Q: The target is the molybdopterin synthase sulfur carrier subunit from Cerasicoccus, or possibly one domain of it, and the binder is a nanobody.

Target sequence: MKSVTMLYFAQLSAQAGCAEERWETDVSSLQELFAELKQQHTWTLSLNKVRFARNDAFCAADESFDDGDVLAIMPPMSGG

Starting nanobody: QVQLAESGGGLVQPGGSLRLSCSASGGNGVILTDGWYRQAPGKQRELVASIKNYDGVSTNYADSVKGRFTISRDNVEKRVYLEMNNLKPEDTAVYYCNARGLTSEYWGQGTQVTVSS

Backbone model:
Amino acid sequence: MKSVTMLYFAQLSAQAGCAEERWETDVSSLQELFAELKQQHTWTLSLNKVRFARNDAFCAADESFDDGDVLAIMPPMSGG
Amino acid sequence: QVQLAESGGGLVQPGGSLRLSCSASGGNGVILTDGWYRQAPGKQRELVASIKNYDGVSTNYADSVKGRFTISRDNVEKRVYLEMNNLKPEDTAVYYCNARGLTSEYWGQGTQVTVSS
């Protein structure tokens, strides 16, 4: 069981009803975590439309995360 | 790892204009909020303007600059700008760009703005 801080933006935060929450989970990858959150918050964006960040760095959906991490799910930005 | 560099400072007459630019480098860093701060001699560093990423366009300005300064961001060039119009002697300060990630905060080295007749 991992406990993480989740940060949400734009429509994801609106649909979740919060911009930040603590989340406990047993899944190992960000894509599995997204599936849990999408079900809970009834998110309409698909996995391929979001980007993940872990502790200040963008990361891939197949990466793992650790207990205590700060994770963000956001739309991709055009350019830098 | 994110590195910020300011440019565009200088000496200008009251009523004049300057455009400050801040470039960001450092690869895979996530930036949620960009901002400009300033510090005049003998005073505390103060927020001038900020712009949030990812929550729509959301800007905030210090009361002393509202209507005169405009913050903007070019996501393609990874630059943040501060357009300063109708400059006053009290705007004289070192201006710093600032960026905040999920857990980290980054600062530039600062650029001097001097408004003097």
């Amino acid at each position: 069981m991992k406990s993480v801080t989740m940060l949400y933006f734009a429509q994801l935060s609106a649909q979740a009803g919060c911009a930040e929450e603590r989340w406990e989970t047993d899944v190992s990858s960000l894509q599995e975590l997204f599936a849990e959150l999408k079900q809970q918050h009834t998110w309409t964006l698909s996995l391929n439309k979001v980007r993940f960040a872990r502790n200040d760095a963008f990361c891939a959906a197949d990466e793992s995360f650790d207990d205590g991490d700060v994770l963000a799910i956001m739309p991709p930005m055009s350019g830098g | 790892q994110v590195q910020l560099a300011e440019s565009g400072g200088g000496l200008v007459q009251p009523g004049g204009s300057l455009r400050l630019s801040c470039s960001a480098s450092g690869g895979n860093g996530v930036i949620l909020t960009d901002g400009w701060y300033r510090q005049a001699p003998g005073k505390q560093r103060e927020l001038v303007a900020s712009i949030k990423n990812y929550d729509g366009v959301s800007t905030n300005y210090a009361d002393s600059v509202k209507g005169r300064f405009t913050i903007s961001r070019d996501n393609v060039e990874k630059r943040v700008y501060l357009e300063m119009n109708n400059l006053k002697p009290e705007d004289t300060a070192v201006y710093y760009c600032n960026a905040r990630g999920l857990t980290s905060e980054y600062w530039g080295q600062g650029t001097q703005v001097t408004v003097s007749s």

How does this design sit on the target?

A: All structures and outcomes here are predictions, with no measured affinities behind them. Numbering is sequential along each chain, not by an antibody scheme. In the binder's CDR1, Asn28 and Val30 lie along the target's Asp56 to Phe58 loop, and Leu32 meets the target's Phe9. CDR2 covers the target's Phe9, Met74 and Met77. In CDR3, Leu102 rests against the target's Leu7, Ala53, Val70 and Ala72, and it joins Thr103 and Ser104 in hydrogen bonding to the target's Asp56. Each trial is compared with the template, the best design so far.

Q: What happens with methionine in place of the binder's Val30?

A: The variant is a much poorer predicted binder, so the template stays. Valine fits against the target's Ala53, Asp56, Ala57 and Phe58, with a backbone hydrogen bond to Asp56. With methionine, the nanobody cannot be placed reliably, which suggests a site shaped for a short side chain.

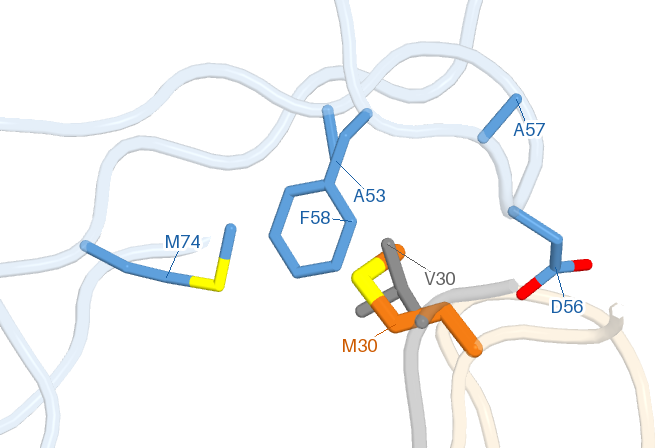
Methionine in place of Val30 near the target's Ala53, Asp56, Phe58 and Met74, with the old side chain gray, the new one orange and target residues blue. These views use one predicted model apiece and draw its polar contacts as dashes; the description keeps to bonds found in a majority of the models.

Q: And phenylalanine in place of Asn53, in CDR2, with isoleucine in place of Thr103?

A: This is a better predicted binder and becomes the template. Phenylalanine touches the target's Met77, as asparagine does. Isoleucine gives up threonine's side-chain hydrogen bond to the target's Asp56, keeps the backbone one and the contact with Val70, and reaches Asn55. Both substitutions add nonpolar surface, but this trial cannot divide the credit.

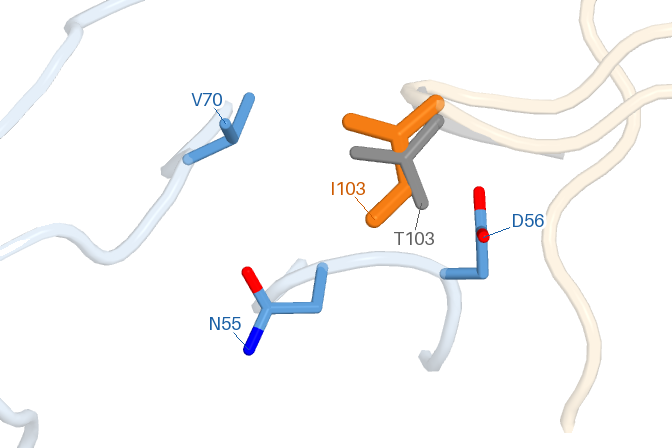
Isoleucine in place of Thr103, with the target's Asn55, Asp56 and Val70.

Q: What about isoleucine in place of Val30, with glutamate in place of Tyr106 in CDR3?

A: The pair makes a far poorer predicted binder, with no dependable pose, and is dropped. Isoleucine enlarges a closely fitted valine, while glutamate puts negative charge where tyrosine grazes the target's acidic Asp56. Either could be responsible.

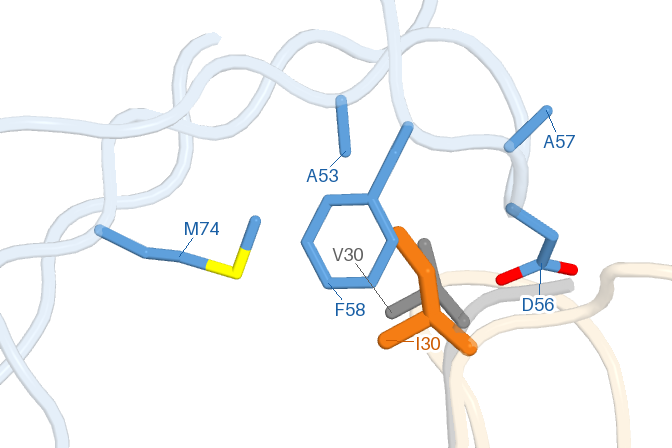
Isoleucine in place of Val30, with the target's Ala53, Asp56, Ala57, Phe58 and Met74.

Q: How does asparagine in place of Lys52, in CDR2, fare?

A: It is a poorer predicted binder and is not kept. Neither residue touches the target consistently. Elsewhere, the binder's Asn28 loses its hydrogen bonds to the target's Phe58, and the binder's Asp55 loses its bond to the target's Ala10. The effect seems indirect, and these losses may not be its cause.

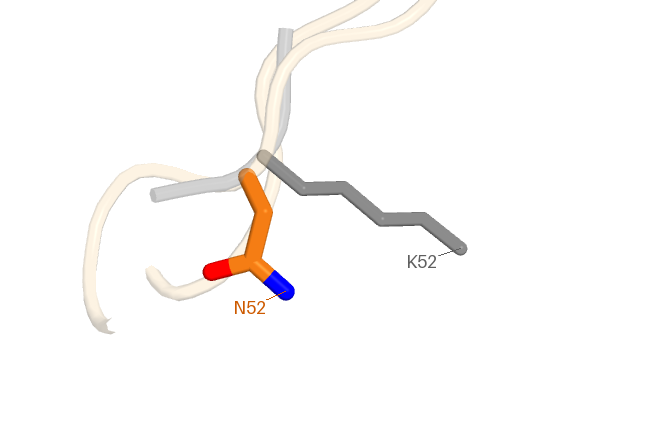
Asparagine in place of Lys52, with no target residue close enough to be drawn.

Q: And aspartate in place of the binder's Gly56, in the same loop?

A: Predicted binding is about the same, so glycine stays. Neither residue has a lasting contact with the target. The bond from the binder's Asp55 to the target's Ala10 disappears again, so it looks dispensable.

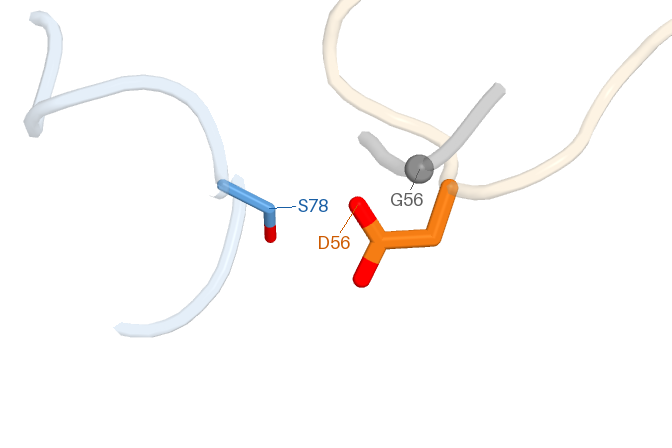
Aspartate in place of Gly56, near the target's Ser78.

Q: What comes of histidine in place of Gly101, with threonine in place of Ile103?

A: A much poorer predicted binder results, and the template stands. Glycine only brushes the target's Asp56, while isoleucine lies against Asn55, Asp56 and Val70. The variant has no trustworthy pose. Histidine may crowd CDR3, but its effect cannot be separated from threonine's here.

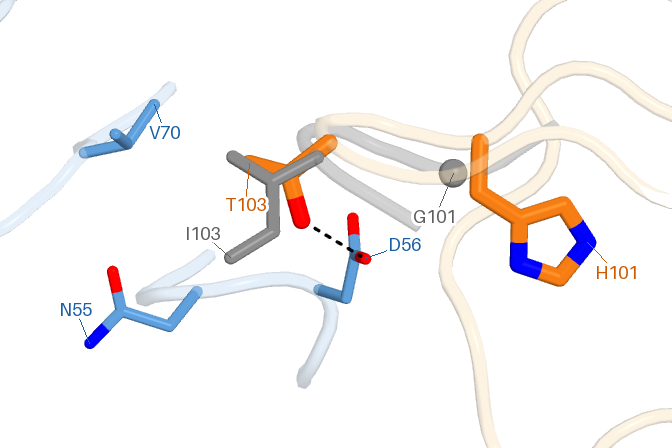
Threonine in place of Ile103 and histidine in place of Gly101, with the target's Asn55, Asp56 and Val70.

Q: What about tyrosine in place of the binder's Phe53?

A: Tyrosine gives a better predicted binder, which becomes the template. Both rings rest against the target's Met77. The added hydroxyl makes the ring more polar, but the contacts do not explain the gain.

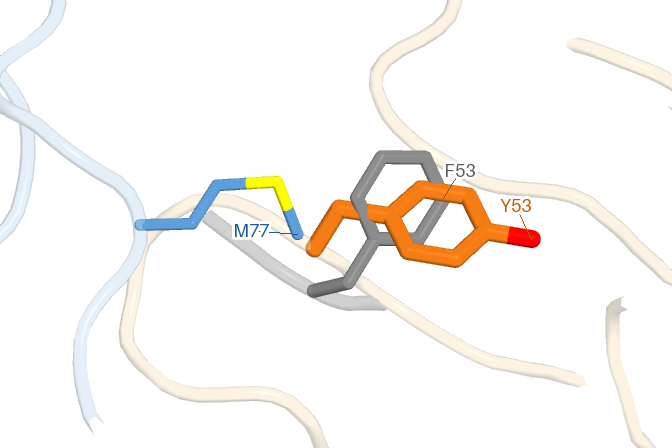
Tyrosine in place of Phe53, beside the target's Met77.

Q: And tyrosine in place of Val57, also in CDR2?

A: It is neither a better nor a poorer predicted binder, so valine remains. Valine touches the target's terminal Gly80, whereas tyrosine meets Met77, and the binder's Asp55 slips off the target's Phe9. The larger side chain appears simply to trade contacts.

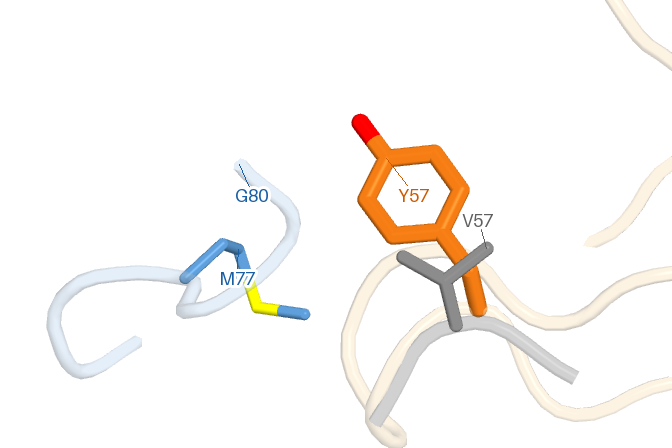
Tyrosine in place of Val57, with the target's Met77 and Gly80.

Q: What does serine in place of Tyr54, in CDR2, do alongside phenylalanine in place of Leu102?

A: That design is a far poorer predicted binder and is discarded. Tyrosine spans the target's Phe9, Met74 and Met77, but little serine reaches only Phe9. The new phenylalanine gains the target's Phe9, Asp56 and Met74 while losing Val70. The binder's Tyr53 also leaves Met77. Uncovering the methionines could be costly, though the bulkier residue at 102 may contribute.

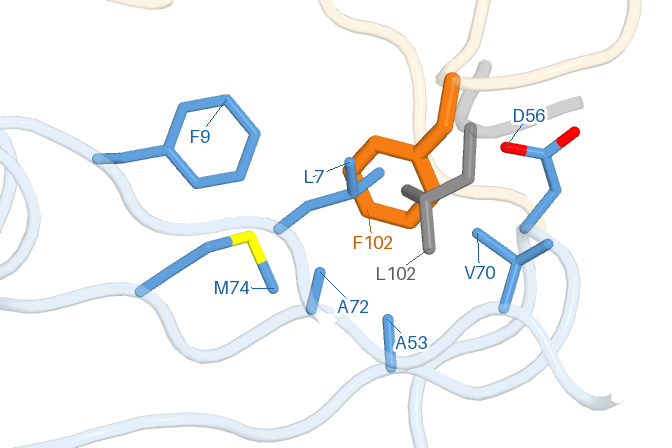
Phenylalanine in place of Leu102, among the target's Leu7, Phe9, Ala53, Val70, Ala72 and Met74.

Q: How about valine in place of the binder's Tyr53?

A: The two are comparable predicted binders, and tyrosine is retained. Valine still touches the target's Met77, and the binder's framework residue Asn75 now does too. A ring is apparently not required here.

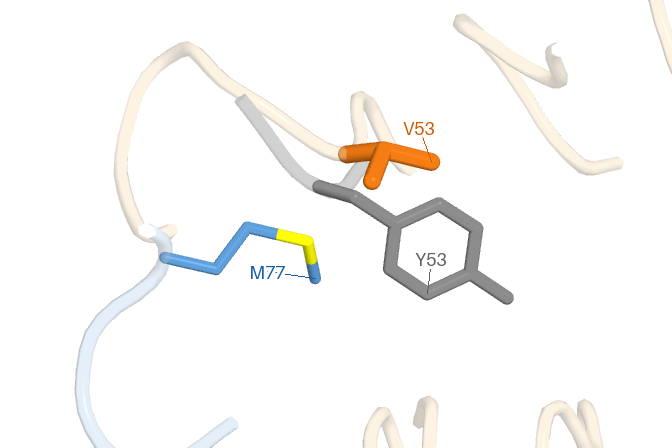
Valine in place of Tyr53, beside the target's Met77.

Q: And tryptophan in place of Leu32, with valine in place of Tyr54?

A: Together they give a much poorer predicted binder with no reliable placement, so neither is kept. Both original residues touch the target's Phe9. Tryptophan may overfill that space, or valine may be too short to cover the target's Met74 and Met77.

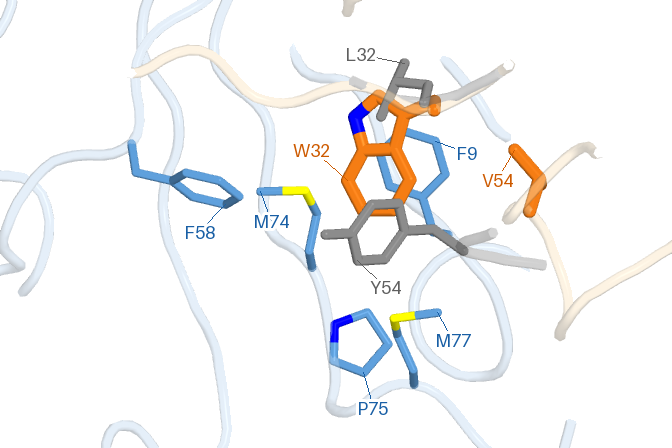
Valine in place of Tyr54 and tryptophan in place of Leu32, laid onto the earlier design's pose, with the target's Phe9, Phe58, Met74 and Met77.

Q: What about leucine in place of Tyr54, with glutamate in place of Leu102?

A: This is a far poorer predicted binder, its pose uncertain, and the template is unchanged. Glutamate would bring a charge into the target's nonpolar patch of Leu7, Ala53, Val70 and Ala72, close to acidic Asp56. That is a plausible cause, but the tyrosine ring is lost too.

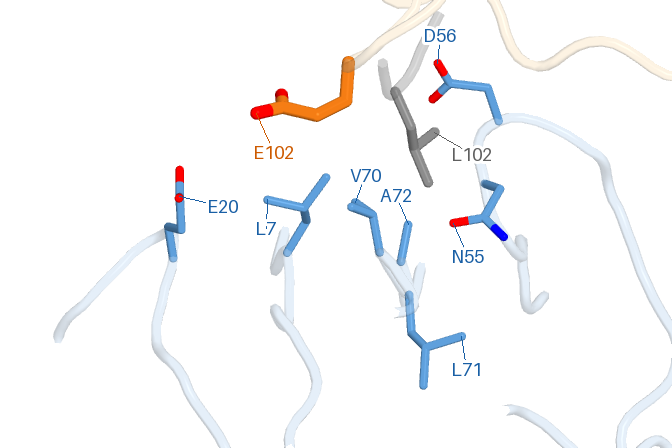
Glutamate in place of Leu102, with the target's Leu7, Asp56, Val70 and Ala72.

Q: What happens with tyrosine in place of Ile103?

A: The outcome is a much poorer predicted binder, so isoleucine stays. Tyrosine keeps the backbone bond to the target's Asp56 and the contact with Val70, but loses Asn55. Next door, the binder's Leu102 shifts off the target's Ala53 and Val70 toward Asp56, suggesting that the large ring unseats it.

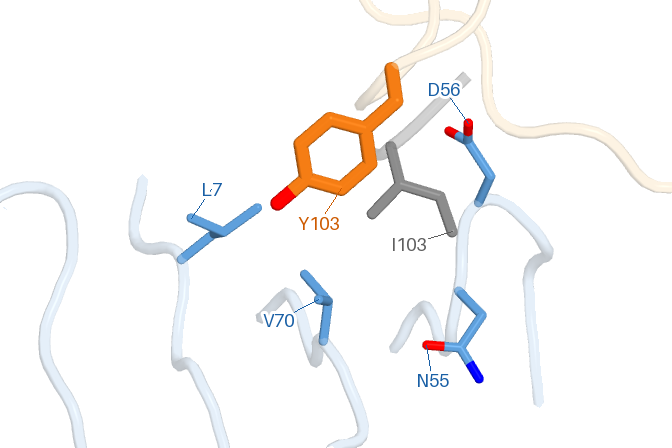
Tyrosine in place of Ile103, with the target's Leu7, Asn55, Asp56 and Val70.

Q: And serine in place of the binder's Asn28?

A: It is an equally good predicted binder, more or less, and asparagine is kept. Asparagine lies against the target's Phe58 and hydrogen bonds to its backbone, whereas serine hardly reaches it. Those bonds seem to add little, so their loss is a weak explanation for the result at the binder's Lys52.

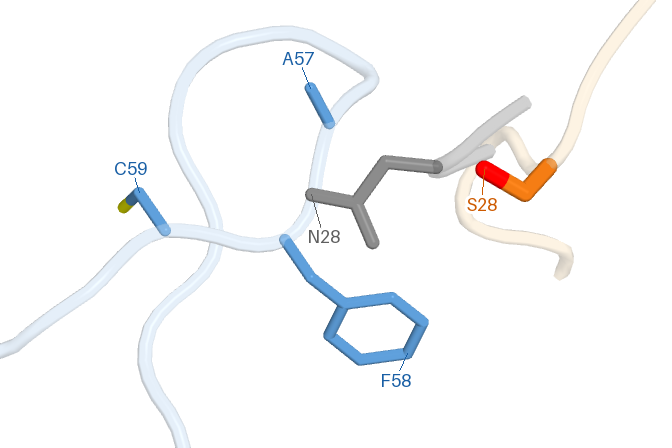
Serine in place of Asn28, with the target's Ala57, Phe58 and Cys59.

Q: What does threonine in place of Ile103 do by itself?

A: It makes a poorer predicted binder and is not adopted. Threonine regains its side-chain hydrogen bond to the target's Asp56 but loses contact with Asn55. Isoleucine's extra nonpolar surface seems worth more than that bond. This supports a role for isoleucine in the earlier paired gain.

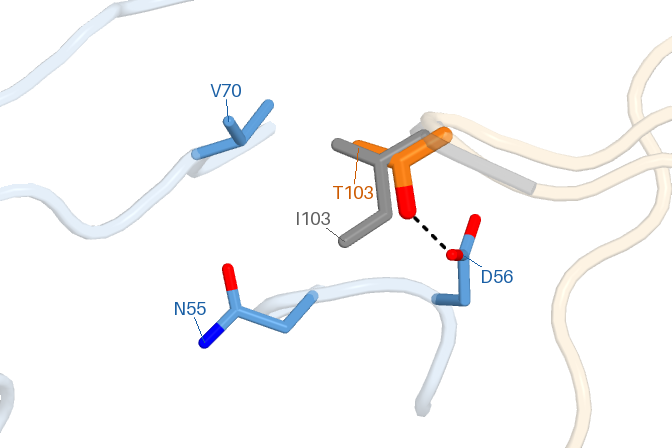
Threonine in place of Ile103, with the target's Asn55, Asp56 and Val70.

Q: How does tyrosine in place of Leu32 fare with tyrosine in place of Ser104?

A: The variant is a far poorer predicted binder, with no convincing pose, and is set aside. Leucine touches the target's Phe9, and serine bonds to the target's Asp56 through both backbone and side chain. Either ring might be too large for its site.

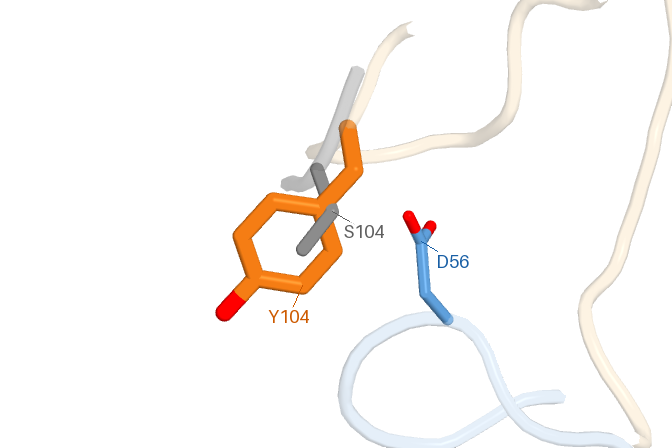
Tyrosine in place of Ser104, beside the target's Asp56.

Q: And serine in place of Gly29, in CDR1?

A: This one is a better predicted binder and becomes the template. Serine, like glycine, only skims the target's Asp56 and Phe58. The binder's Val30 gains contact with the target's Met74, but it also does so in the poorer variant with threonine at 103. Serine may steady the loop, though the contacts do not settle this.

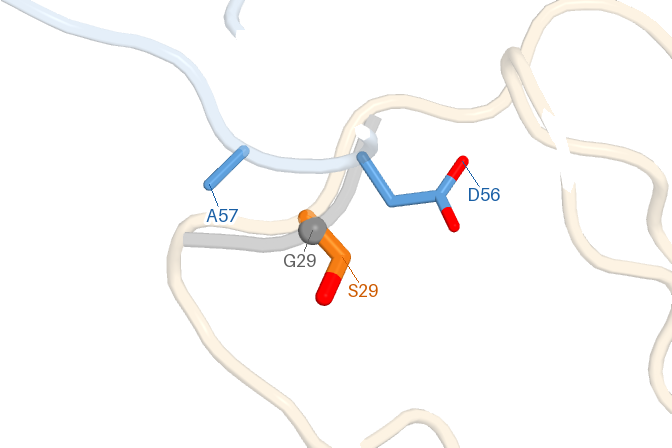
Serine in place of Gly29, with the target's Asp56 and Ala57.

Q: What about phenylalanine in place of the binder's Tyr53?

A: Phenylalanine yields a poorer predicted binder, so tyrosine stays. Both touch the target's Met77, but in this template tyrosine also hydrogen bonds through its backbone to the target's Ser78. Phenylalanine lacks those bonds, and the binder's Val30 loses the target's Ala53. Since valine matches tyrosine on the earlier template, loop position may matter more than the hydroxyl itself.

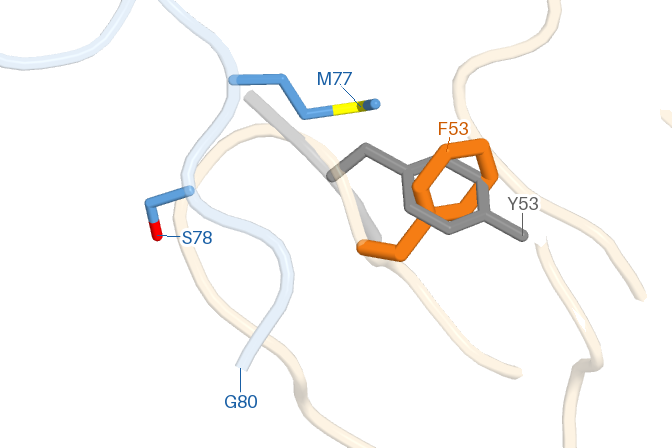
Phenylalanine in place of Tyr53, with the target's Met77, Ser78 and Gly80.

Q: Which design is best overall?

A: The one with serine in place of Gly29, tyrosine in place of Asn53 and isoleucine in place of Thr103. It is a much better predicted binder than the start, although confidence in its modelled interface is only moderate.

Final nanobody: QVQLAESGGGLVQPGGSLRLSCSASGGNSVILTDGWYRQAPGKQRELVASIKYYDGVSTNYADSVKGRFTISRDNVEKRVYLEMNNLKPEDTAVYYCNARGLISEYWGQGTQVTVSS

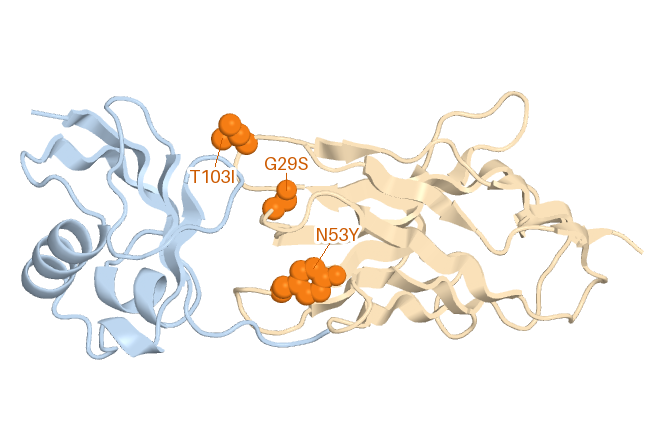
The final complex, with the target pale blue, the binder pale orange and the side chains that differ from the start as orange spheres.

Q: So what does this target want from a binder?

A: The predictions favor closely fitted nonpolar side chains around a hydrogen-bonded center. That center is the target's Asp56, held by the backbones of the binder's Val30, Leu102, Ile103 and Ser104, and by the Ser104 side chain. Binder position 30 suits compact valine, and 103 suits isoleucine over threonine or tyrosine. The binder's Leu102 covers the target's nonpolar strand residues, while Leu32 and Tyr54 share the target's Phe9. Every variant replacing one of those three is a much poorer predicted binder, though each carries a second substitution.

Beside the target's Met77, binder position 53 favors tyrosine over phenylalanine, with valine a workable alternative. Serine is preferred to glycine at 29, and lysine to asparagine at 52. Binder positions 28, 56 and 57 tolerate the substitutions tried. The predictions argue against extra bulk at 30 and 103 and, less certainly, against large rings at 32, 101 and 104, smaller side chains at 54, and negative charge at 102 or 106.